Target, VOC domain-containing protein: MAKFVLNSMLLGSTDAERLKAWYRDGFHAEVDGYGNLNLGGFGLVIEQRDDVTTKTVEPGRHIVNFEVEDIEAAAAHLRTLDVDWLVHPEDRGVGWFATLIDPDGNYVQLIQMKPEYFANL

Starting antibody Fv, with heavy and light chains each numbered sequentially: VH: EVQLVESGAEVKKPGSSVKVSCKASGDTFRRYTFSWVRQAPGQGLEWMGGIIPILGTANYAQKFQGRVTITADESTSTAYMELSSLRSEDTAVYYCARYDELFFSPPTSGTDREVWGQGTTVTVSS VL: QSALTQPASVSGSLGQSVTISCTGSSSDIGGGFAVSWYQQHPGKAPNLMIYDSIRSSGVSNRFSGSKSGNTASLTISGLQAEDEADYYCSSTGRDSKTVFGGGTKLTVL

In silico complex, binder last:
């Protein structure tokens, strides 16, 4: 049986170095031998493109999600980097969620699921 | 349109209990958070507790721990709040509120995140 | 158990701006948790106006919310007569318990 593994995402940017630095510093990404970011085994490839806008017009079309063990600590770290927030940490019943806005205007979400969520999978 | 219909006004004696109902219409009951908030005459809003039916859990304000029970009946789409050992200071309007959970999606501007009932007046008099 | 502290009253003249403060603790606002603002007219249920930085449906952009440290602020610009109401802040902290502020009566002069 053929298997597919979703192992990376490519983000096109008009300022790829700025966008890469934001994700690297915000989320403690490793940098591989090709200069791509690695986030817990998932690749984040950020490349210069001339067919995207400087700011996205559809920030909710694709949302990068980071699972965190402690959303309060994650938020405290990100506040030291003066990131832009759409929504600070909030209790959505099944878990804690927060939403950032990256330098290109994309939404980026933090998720801390409550243990009860996993018991009902 | 979503509406929350609360049960009618009640007059109770000290030491008794009251059970207020909150029937939701039009939506999947299980996926929302339901909260109970009361307001004594001339006073502010006071959160009593809430329930998350999909998780099967209730949470209570410390002030009411041991006196309040919040439950949900999925078959009738109705949340309940029961307050025991009533005192005169429990005289208030009791609101139910439904918090509309955007399960994983962040909210957008113009979204109605909460729906409130019109309140149930409970009067405790000797 | 955190309490949120609001001034009992504020006032402003038609067309001016006012700011209502809401001060909490490290277990709610100071922990970075989202803050909501409610408007309540006499005899009516509360209405959620602002959820953190997001305005509810139909809420004028004259209403805005902000926060810094342990303090959240609701700013109402271009005051109108119908803005005269009671305003409450709330936050839900790490323990999933919601707290309300004591409320602020806004008088429009």
């Amino acid at each position: 049986m053929a298997k597919f593994v979703l192992n990376s995402m490519l983000l096109g940017s008009t300022d790829a170095e700025r966008l890469k630095a934001w994700y690297r510093d915000g989320f403690h990404a490793e940098v591989d031998g090709y200069g791509n970011l690695n986030l817990g085994g998932f690749g984040l490839v950020i490349e210069q493109r001339d067919d995207v806008t400087t700011k996205t017009v559809e920030p909710g079309r694709h949302i990068v999600n980071f699972e965190v063990e402690d959303i309060e600590a994650a938020a405290a770290h990100l506040r030291t980097l003066d990131v832009d927030w759409l929504v600070h940490p909030e209790d959505r019943g099944v878990g804690w969620f927060a939403t950032l806005i990256d330098p290109d205007g994309n939404y980026v979400q933090l998720i801390q699921m409550k243990p009860e969520y996993f018991a009902n999978l | 349109e979503v509406q929350l219909v609360e049960s009618g006004a009640e007059v109770k004696k000290p030491g008794s209990s009251v059970k207020v109902s909150c029937k939701a219409s039009g939506d999947t009951f299980r996926r929302y958070t339901f909260s109970w908030v009361r307001q004594a005459p001339g006073q502010g809003l006071e959160w009593m507790g809430g329930i998350i039916p999909i998780l099967g859990t209730a949470n209570y304000a410390q002030k009411f721990q041991g006196r309040v029970t919040i439950t949900a009946d999925e078959s009738t789409s109705t949340a309940y709040m029961e307050l025991s050992s009533l005192r005169s200071e429990d005289t208030a309007v009791y609101y139910c509120a439904r918090y509309d959970e955007l399960f994983f999606s962040p909210p957008t501007s113009g979204t109605d995140r909460e729906v409130w009932g019109q309140g149930t007046t409970v009067t405790v008099s000797s | 158990q955190s309490a949120l502290t609001q001034p009992a009253s504020v006032s402003g003249s038609l067309g001016q701006s006012v700011t209502i403060s809401c001060t909490g603790s490290s277990s709610d606002i100071g922990g970075g948790f989202a803050v909501s603002w409610y408007q309540q007219h006499p005899g009516k249920a509360p209405n959620l106006m602002i959820y953190d930085s997001i305005r509810s449906s139909g809420v004028s952009n004259r209403f805005s919310g902000s926060k810094s440290g342990n303090t959240a602020s609701l700013t109402i610009s271009g005051l109108q007569a119908e803005d005269e109401a009671d305003y409450y802040c709330s936050s839900t902290g790490r323990d999933s318990k919601t707290v309300f502020g004591g409320g602020t009566k806004l008088t429009v002069l």

Every structure and binding effect here is a computational prediction, not an experimental measurement.

## Trial 1: heavy position 55

Problem: Heavy Leu55, in CDR-H2, rests against target Val94 and Glu116. In which direction does p.Leu55Ile push predicted binding?

Solution: Downward, so the starting design remains the reference. The variant cannot be placed reliably on the target. Isoleucine branches closer to the backbone and may fit less well, but there are no contacts to confirm this.

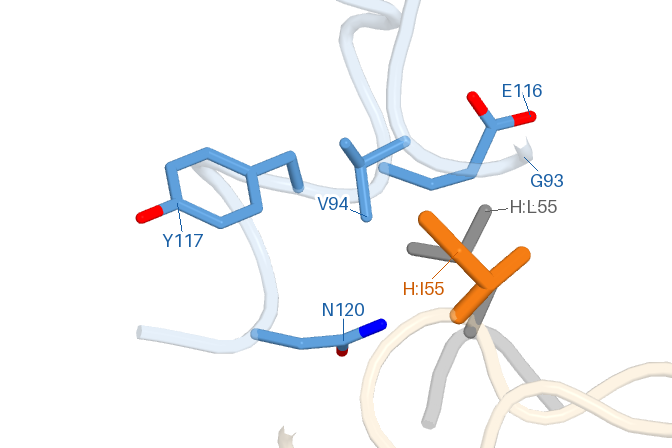
Heavy p.Leu55Ile, with the old side chain gray, the new one orange, and target residues, including Val94 and Glu116, blue. Here and below, any dashes link polar atoms that lie close in one sampled model; the text follows the consensus of the predictions, so the two can differ.

## Trial 2: heavy position 107

Problem: Heavy Pro107, in CDR-H3, touches target Val87. Does p.Pro107Leu reduce the binder's predicted hold?

Solution: Yes, the modelled hold is reduced, and the reference stands. No dependable bound structure emerges. Proline restricts the backbone, so replacing it may let the loop lose its shape.

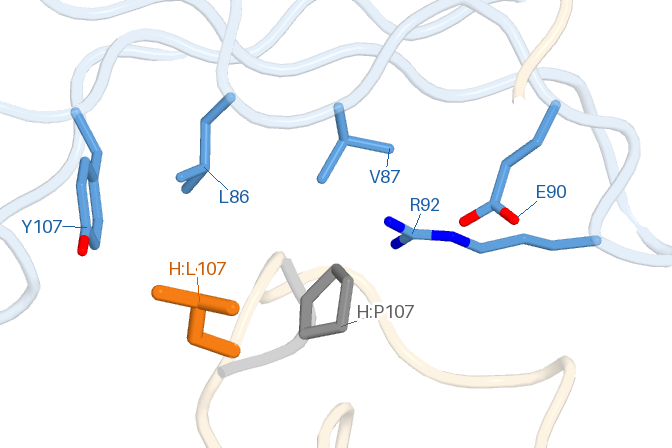
Heavy p.Pro107Leu near target Leu86, Val87 and Glu90.

## Trial 3: light position 33

Problem: Light Phe33, in CDR-L1, packs against target Glu72, Pro89 and Trp96. Would p.Phe33Trp be a step backward for predicted binding?

Solution: No, it is a large predicted step forward, and the variant becomes the reference. Tryptophan keeps those contacts, reaches target Ile71 and Glu90, and hydrogen-bonds to target Glu72. Heavy Phe103 also gains a backbone hydrogen bond to target Arg92. The larger ring probably fills the site better while supplying an NH donor that phenylalanine lacks.

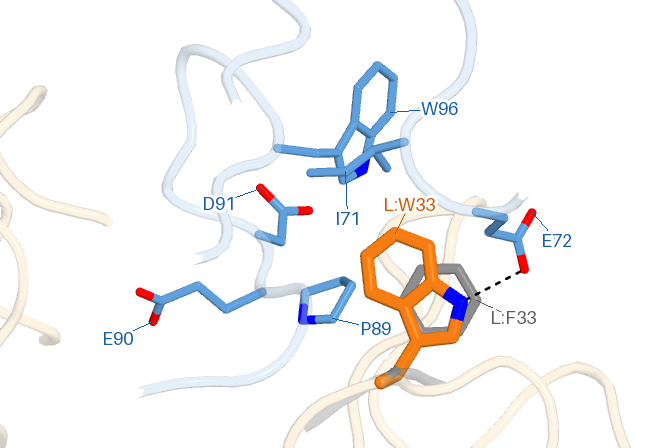
Light p.Phe33Trp among target Ile71, Glu72, Pro89, Glu90 and Trp96.

## Trial 4: heavy position 106

Problem: Heavy Pro106, in CDR-H3, lies against target Ile63 and Thr99. Does p.Pro106Leu represent an improvement in computed binding?

Solution: No, it is a large predicted regression and is discarded. Leucine keeps both contacts and adds target Leu86 and Tyr107, while light Asp52 reaches target Val87. However, heavy Pro107 leaves that valine, and the hydrogen bonds from heavy Phe103 to target Arg92 and from light Trp33 to target Glu72 disappear. Extra local packing seems to come at the expense of the wider fit.

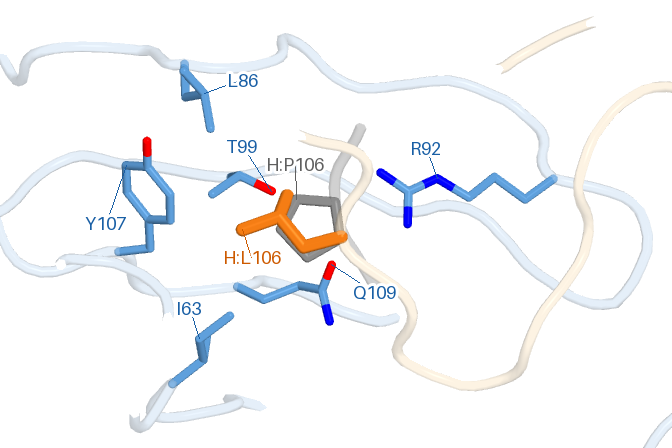
Heavy p.Pro106Leu with target Ile63, Leu86, Thr99 and Tyr107.

## Trial 5: heavy 106, light 33 and 51

Problem: Heavy Pro106 touches target Ile63 and Thr99. Light Trp33 fills the site around target Glu72 and Trp96, and light framework Tyr51 packs against target Val87 and Glu90, hydrogen-bonding to the latter. Will heavy p.Pro106Lys + light p.Trp33Thr + light p.Tyr51Arg let the modelled binder engage more strongly?

Solution: No, it is predicted to engage far less strongly, and the reference is unchanged. Its placement on the target is uncertain. Losing aromatic packing and adding charges beside nonpolar residues could both hurt, but no single substitution can be blamed.

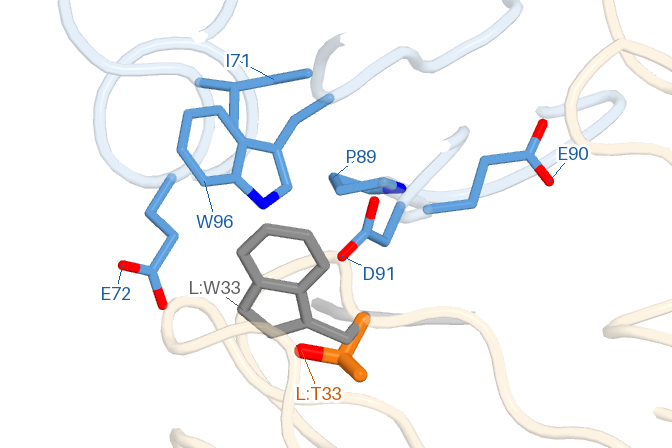
Light p.Trp33Thr, overlaid on the earlier design's pose, near target Glu72, Pro89 and Trp96.

## Trial 6: light position 94

Problem: Light Arg94, in CDR-L3, forms salt bridges with target Asp70 and Glu72 and packs against the latter. Which way does p.Arg94Trp push predicted binding?

Solution: Downward, so arginine stays. Tryptophan makes a backbone hydrogen bond to target Trp96, and light Gly31 gains one to target Arg79, but the salt bridges are gone. This acidic patch probably prefers a positive partner to a neutral ring.

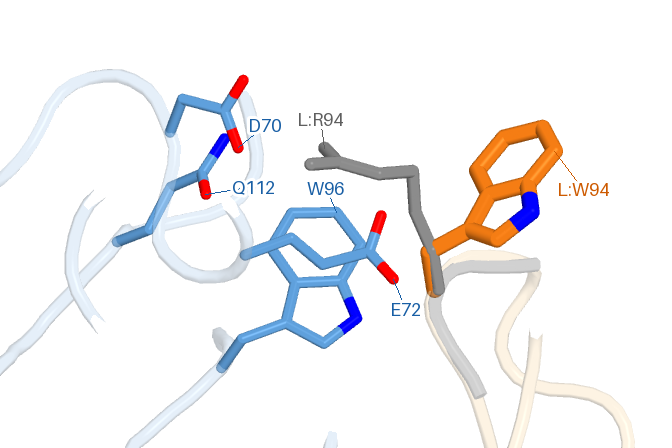
Light p.Arg94Trp beside target Asp70, Glu72 and Trp96.

## Trial 7: glutamine at heavy 52

Problem: Heavy Ile52, in CDR-H2, sits against target Gly93. Does p.Ile52Gln loosen the predicted hold?

Solution: No, the computed hold is about the same, and the reference keeps isoleucine. Glutamine also touches target Gly93. Glycine offers only backbone, which may explain why polar and nonpolar partners serve similarly.

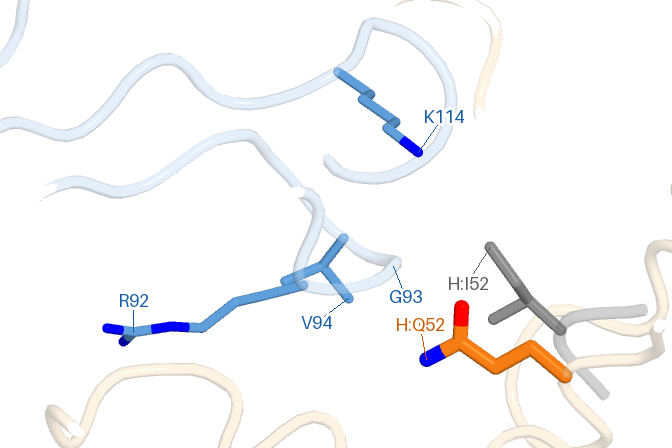
Heavy p.Ile52Gln near target Arg92, Gly93 and Val94.

## Trial 8: valine at heavy 52

Problem: Heavy Ile52 still rests on target Gly93. Would p.Ile52Val be a step backward for modelled binding?

Solution: No, it is a predicted step forward, and valine enters the reference. The glycine contact persists, while heavy Leu55 reaches target Tyr117, heavy Thr57 meets target Glu116, and light Thr92 meets target Asp91. Heavy Phe103 loses its backbone hydrogen bond to target Arg92. The shorter side chain may let its neighbours settle closer to the target.

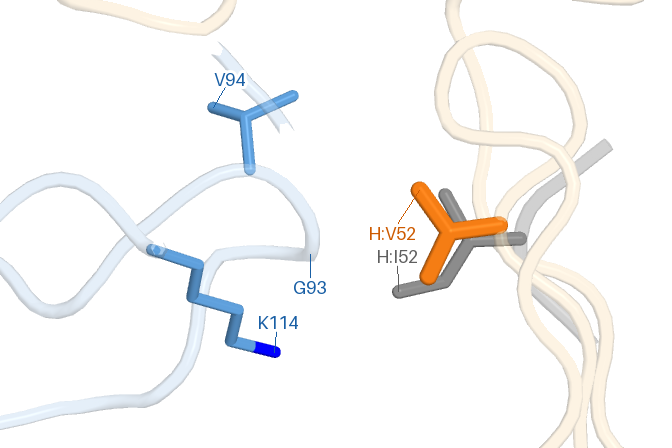
Heavy p.Ile52Val with target Gly93, Val94 and Lys114.

## Trial 9: heavy 55 and 113, light 54

Problem: Heavy Leu55 touches target Val94, Glu116 and Tyr117. Heavy Arg113, in CDR-H3, forms a salt bridge with target Glu90 but lies near the similarly charged target Arg92. Light Ile54, in CDR-L2, contacts target Leu86. Does heavy p.Leu55Glu + heavy p.Arg113Asn + light p.Ile54Tyr improve predicted binding?

Solution: No, it is a large computed regression, and none is kept. No trustworthy pose is available. A glutamate near target Glu116 may be repelled, and asparagine cannot form a salt bridge, but the effects cannot be separated.

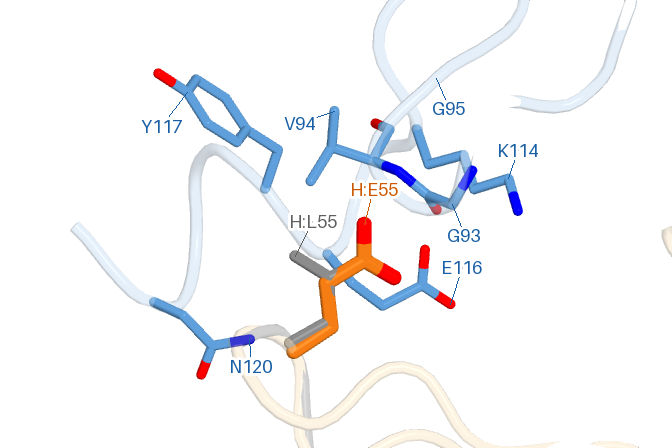
Heavy p.Leu55Glu, overlaid on the earlier design's pose, near target Val94, Glu116 and Tyr117.

## Trial 10: heavy 102 and 105, light 28

Problem: In CDR-H3, heavy Ser105 makes a backbone hydrogen bond to target Arg92. Neither heavy Leu102 nor light Asp28, in CDR-L1, touches the target consistently. Will heavy p.Leu102Gly + heavy p.Ser105Glu + light p.Asp28Asn let the modelled binder engage more strongly?

Solution: Yes, it is predicted to engage more strongly, and all three join the reference. Heavy Glu105 keeps the backbone bond to target Arg92, and heavy Phe103 regains its own. Heavy Gly102 and light Asn28 make no lasting contact. Glycine may ease the loop's turn, and glutamate may complement the arginine's charge, although no salt bridge appears. The credit belongs to the set.

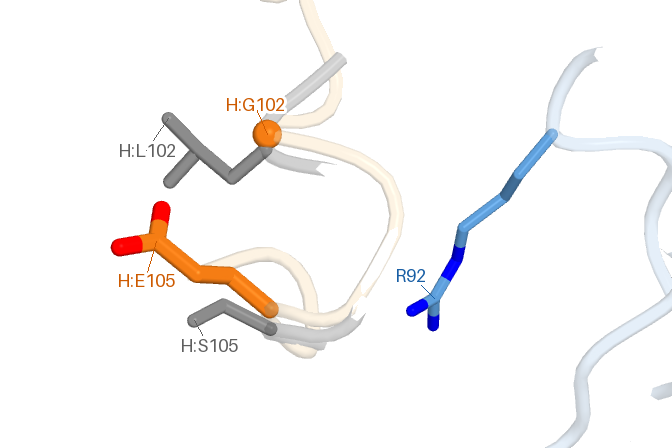
Heavy p.Leu102Gly + p.Ser105Glu with target Arg92.

## Trial 11: heavy position 28

Problem: Heavy Thr28, in CDR-H1, has no persistent target contact. In which direction does p.Thr28Ser push predicted binding?

Solution: Nowhere; it stays roughly put, and the reference keeps threonine. Serine makes no lasting contact either, so the missing methyl group probably matters little.

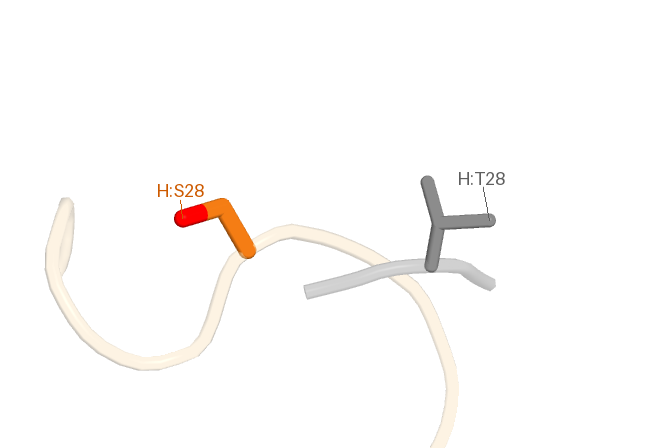
Heavy p.Thr28Ser, with the old binder overlaid on the new pose and no target residue close enough to draw.

## Trial 12: heavy 105 and 107, light 26

Problem: Heavy Glu105 has a backbone hydrogen bond to target Arg92, heavy Pro107 touches target Val87, and light Ser26, in CDR-L1, grazes target Glu72. Does heavy p.Glu105His + heavy p.Pro107Lys + light p.Ser26Asn reduce the predicted hold?

Solution: Yes, the computed hold weakens, and the reference stands. Heavy His105 packs against and hydrogen-bonds to target Thr99, while heavy Lys107 and light Asn26 find no stable partner. Heavy Phe103 trades its bond to target Arg92 for contact with target Met113, and heavy Phe104 loses target Phe97 and Gln109. Light Ser53 gains a hydrogen bond to the backbone of target Leu86, and light Ile54 meets target Val87. CDR-H3 appears to shift, perhaps for lack of its proline, though that substitution is not isolated here.

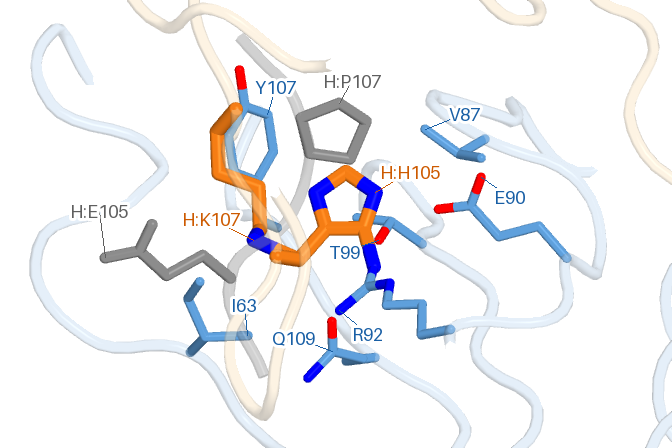
Heavy p.Glu105His + p.Pro107Lys near target Val87, Arg92 and Thr99.

## Trial 13: heavy 52 and 55, light 33

Problem: Heavy Val52 touches target Gly93, and heavy Leu55 touches target Val94, Glu116 and Tyr117. Light Trp33 hydrogen-bonds to target Glu72 and fills the surrounding site. Would heavy p.Val52Ile + heavy p.Leu55Phe + light p.Trp33Phe be a step backward?

Solution: Yes, predicted binding worsens greatly, and none is kept. Heavy Ile52 retains the glycine contact and heavy Phe55 adds target Lys114, but heavy Thr57 loses target Glu116. Light Phe33 gives up target Ile71, Glu90 and the hydrogen bond. Undoing the substitutions of trials 3 and 8 probably explains much of the loss, leaving the effect of heavy Phe55 unknown.

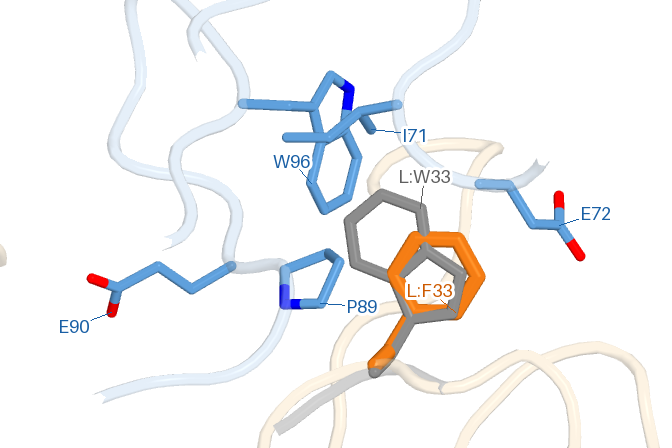
Light p.Trp33Phe among target Ile71, Glu72, Pro89, Glu90 and Trp96.

## Trial 14: heavy position 104

Problem: Heavy Phe104, in CDR-H3, packs against target Phe97, Ile111 and Met113 and makes a backbone hydrogen bond to target Gln109. Does p.Phe104Asp represent an improvement in modelled binding?

Solution: No, it is a predicted regression, so phenylalanine stays. Aspartate keeps the backbone bond but loses the packing, while heavy Leu55 gains a backbone hydrogen bond to target Asn120. A short, charged side chain probably suits these hydrophobic strand residues poorly.

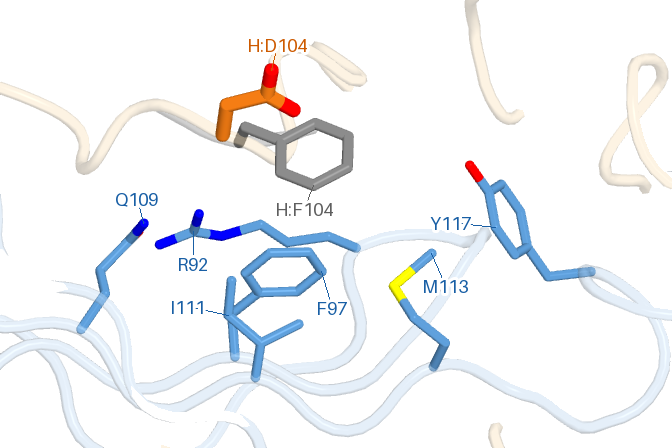
Heavy p.Phe104Asp facing target Phe97, Gln109, Ile111 and Met113.

## What the predictions favor

The best design comes from trial 10 and is predicted to bind far better than the start, with a confidently modelled interface. It carries heavy p.Ile52Val + p.Leu102Gly + p.Ser105Glu and light p.Asp28Asn + p.Phe33Trp.

Final design: VH: EVQLVESGAEVKKPGSSVKVSCKASGDTFRRYTFSWVRQAPGQGLEWMGGIVPILGTANYAQKFQGRVTITADESTSTAYMELSSLRSEDTAVYYCARYDEGFFEPPTSGTDREVWGQGTTVTVSS VL: QSALTQPASVSGSLGQSVTISCTGSSSNIGGGWAVSWYQQHPGKAPNLMIYDSIRSSGVSNRFSGSKSGNTASLTISGLQAEDEADYYCSSTGRDSKTVFGGGTKLTVL

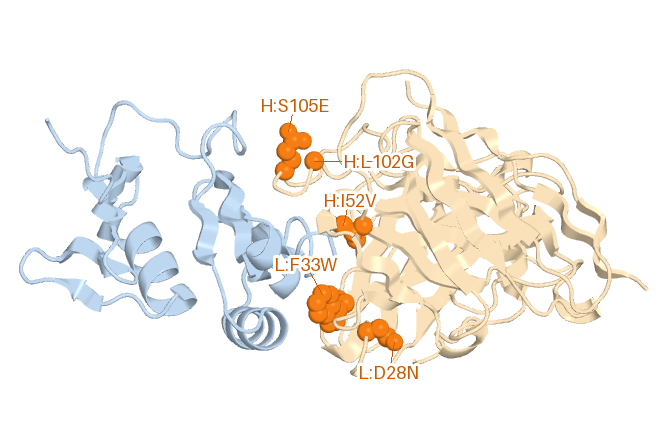
The whole final complex, with the target pale blue, the binder pale orange and side chains that differ from the start as orange spheres.

On the light chain, the predictions favor tryptophan at 33, which combines broad packing with a hydrogen bond to target Glu72, and arginine at 94, opposite target Asp70 and Glu72. Light Ala34, Tyr51 and Asp52 and heavy Arg113 line the target loop from Val87 to Glu90, though none is varied alone.

On the heavy chain, they favor phenylalanine at 104 against the hydrophobic strands, prolines at 106 and 107, compact valine at 52 and leucine at 55. Heavy Gly102, heavy Glu105 and light Asn28 are supported only as a group.

They disfavor replacing those prolines, shrinking light Trp33, removing the positive charge beside the acidic patch, and placing a charge against the hydrophobic strands. Added contacts at one position are a poor guide when the surrounding interface loses its fit.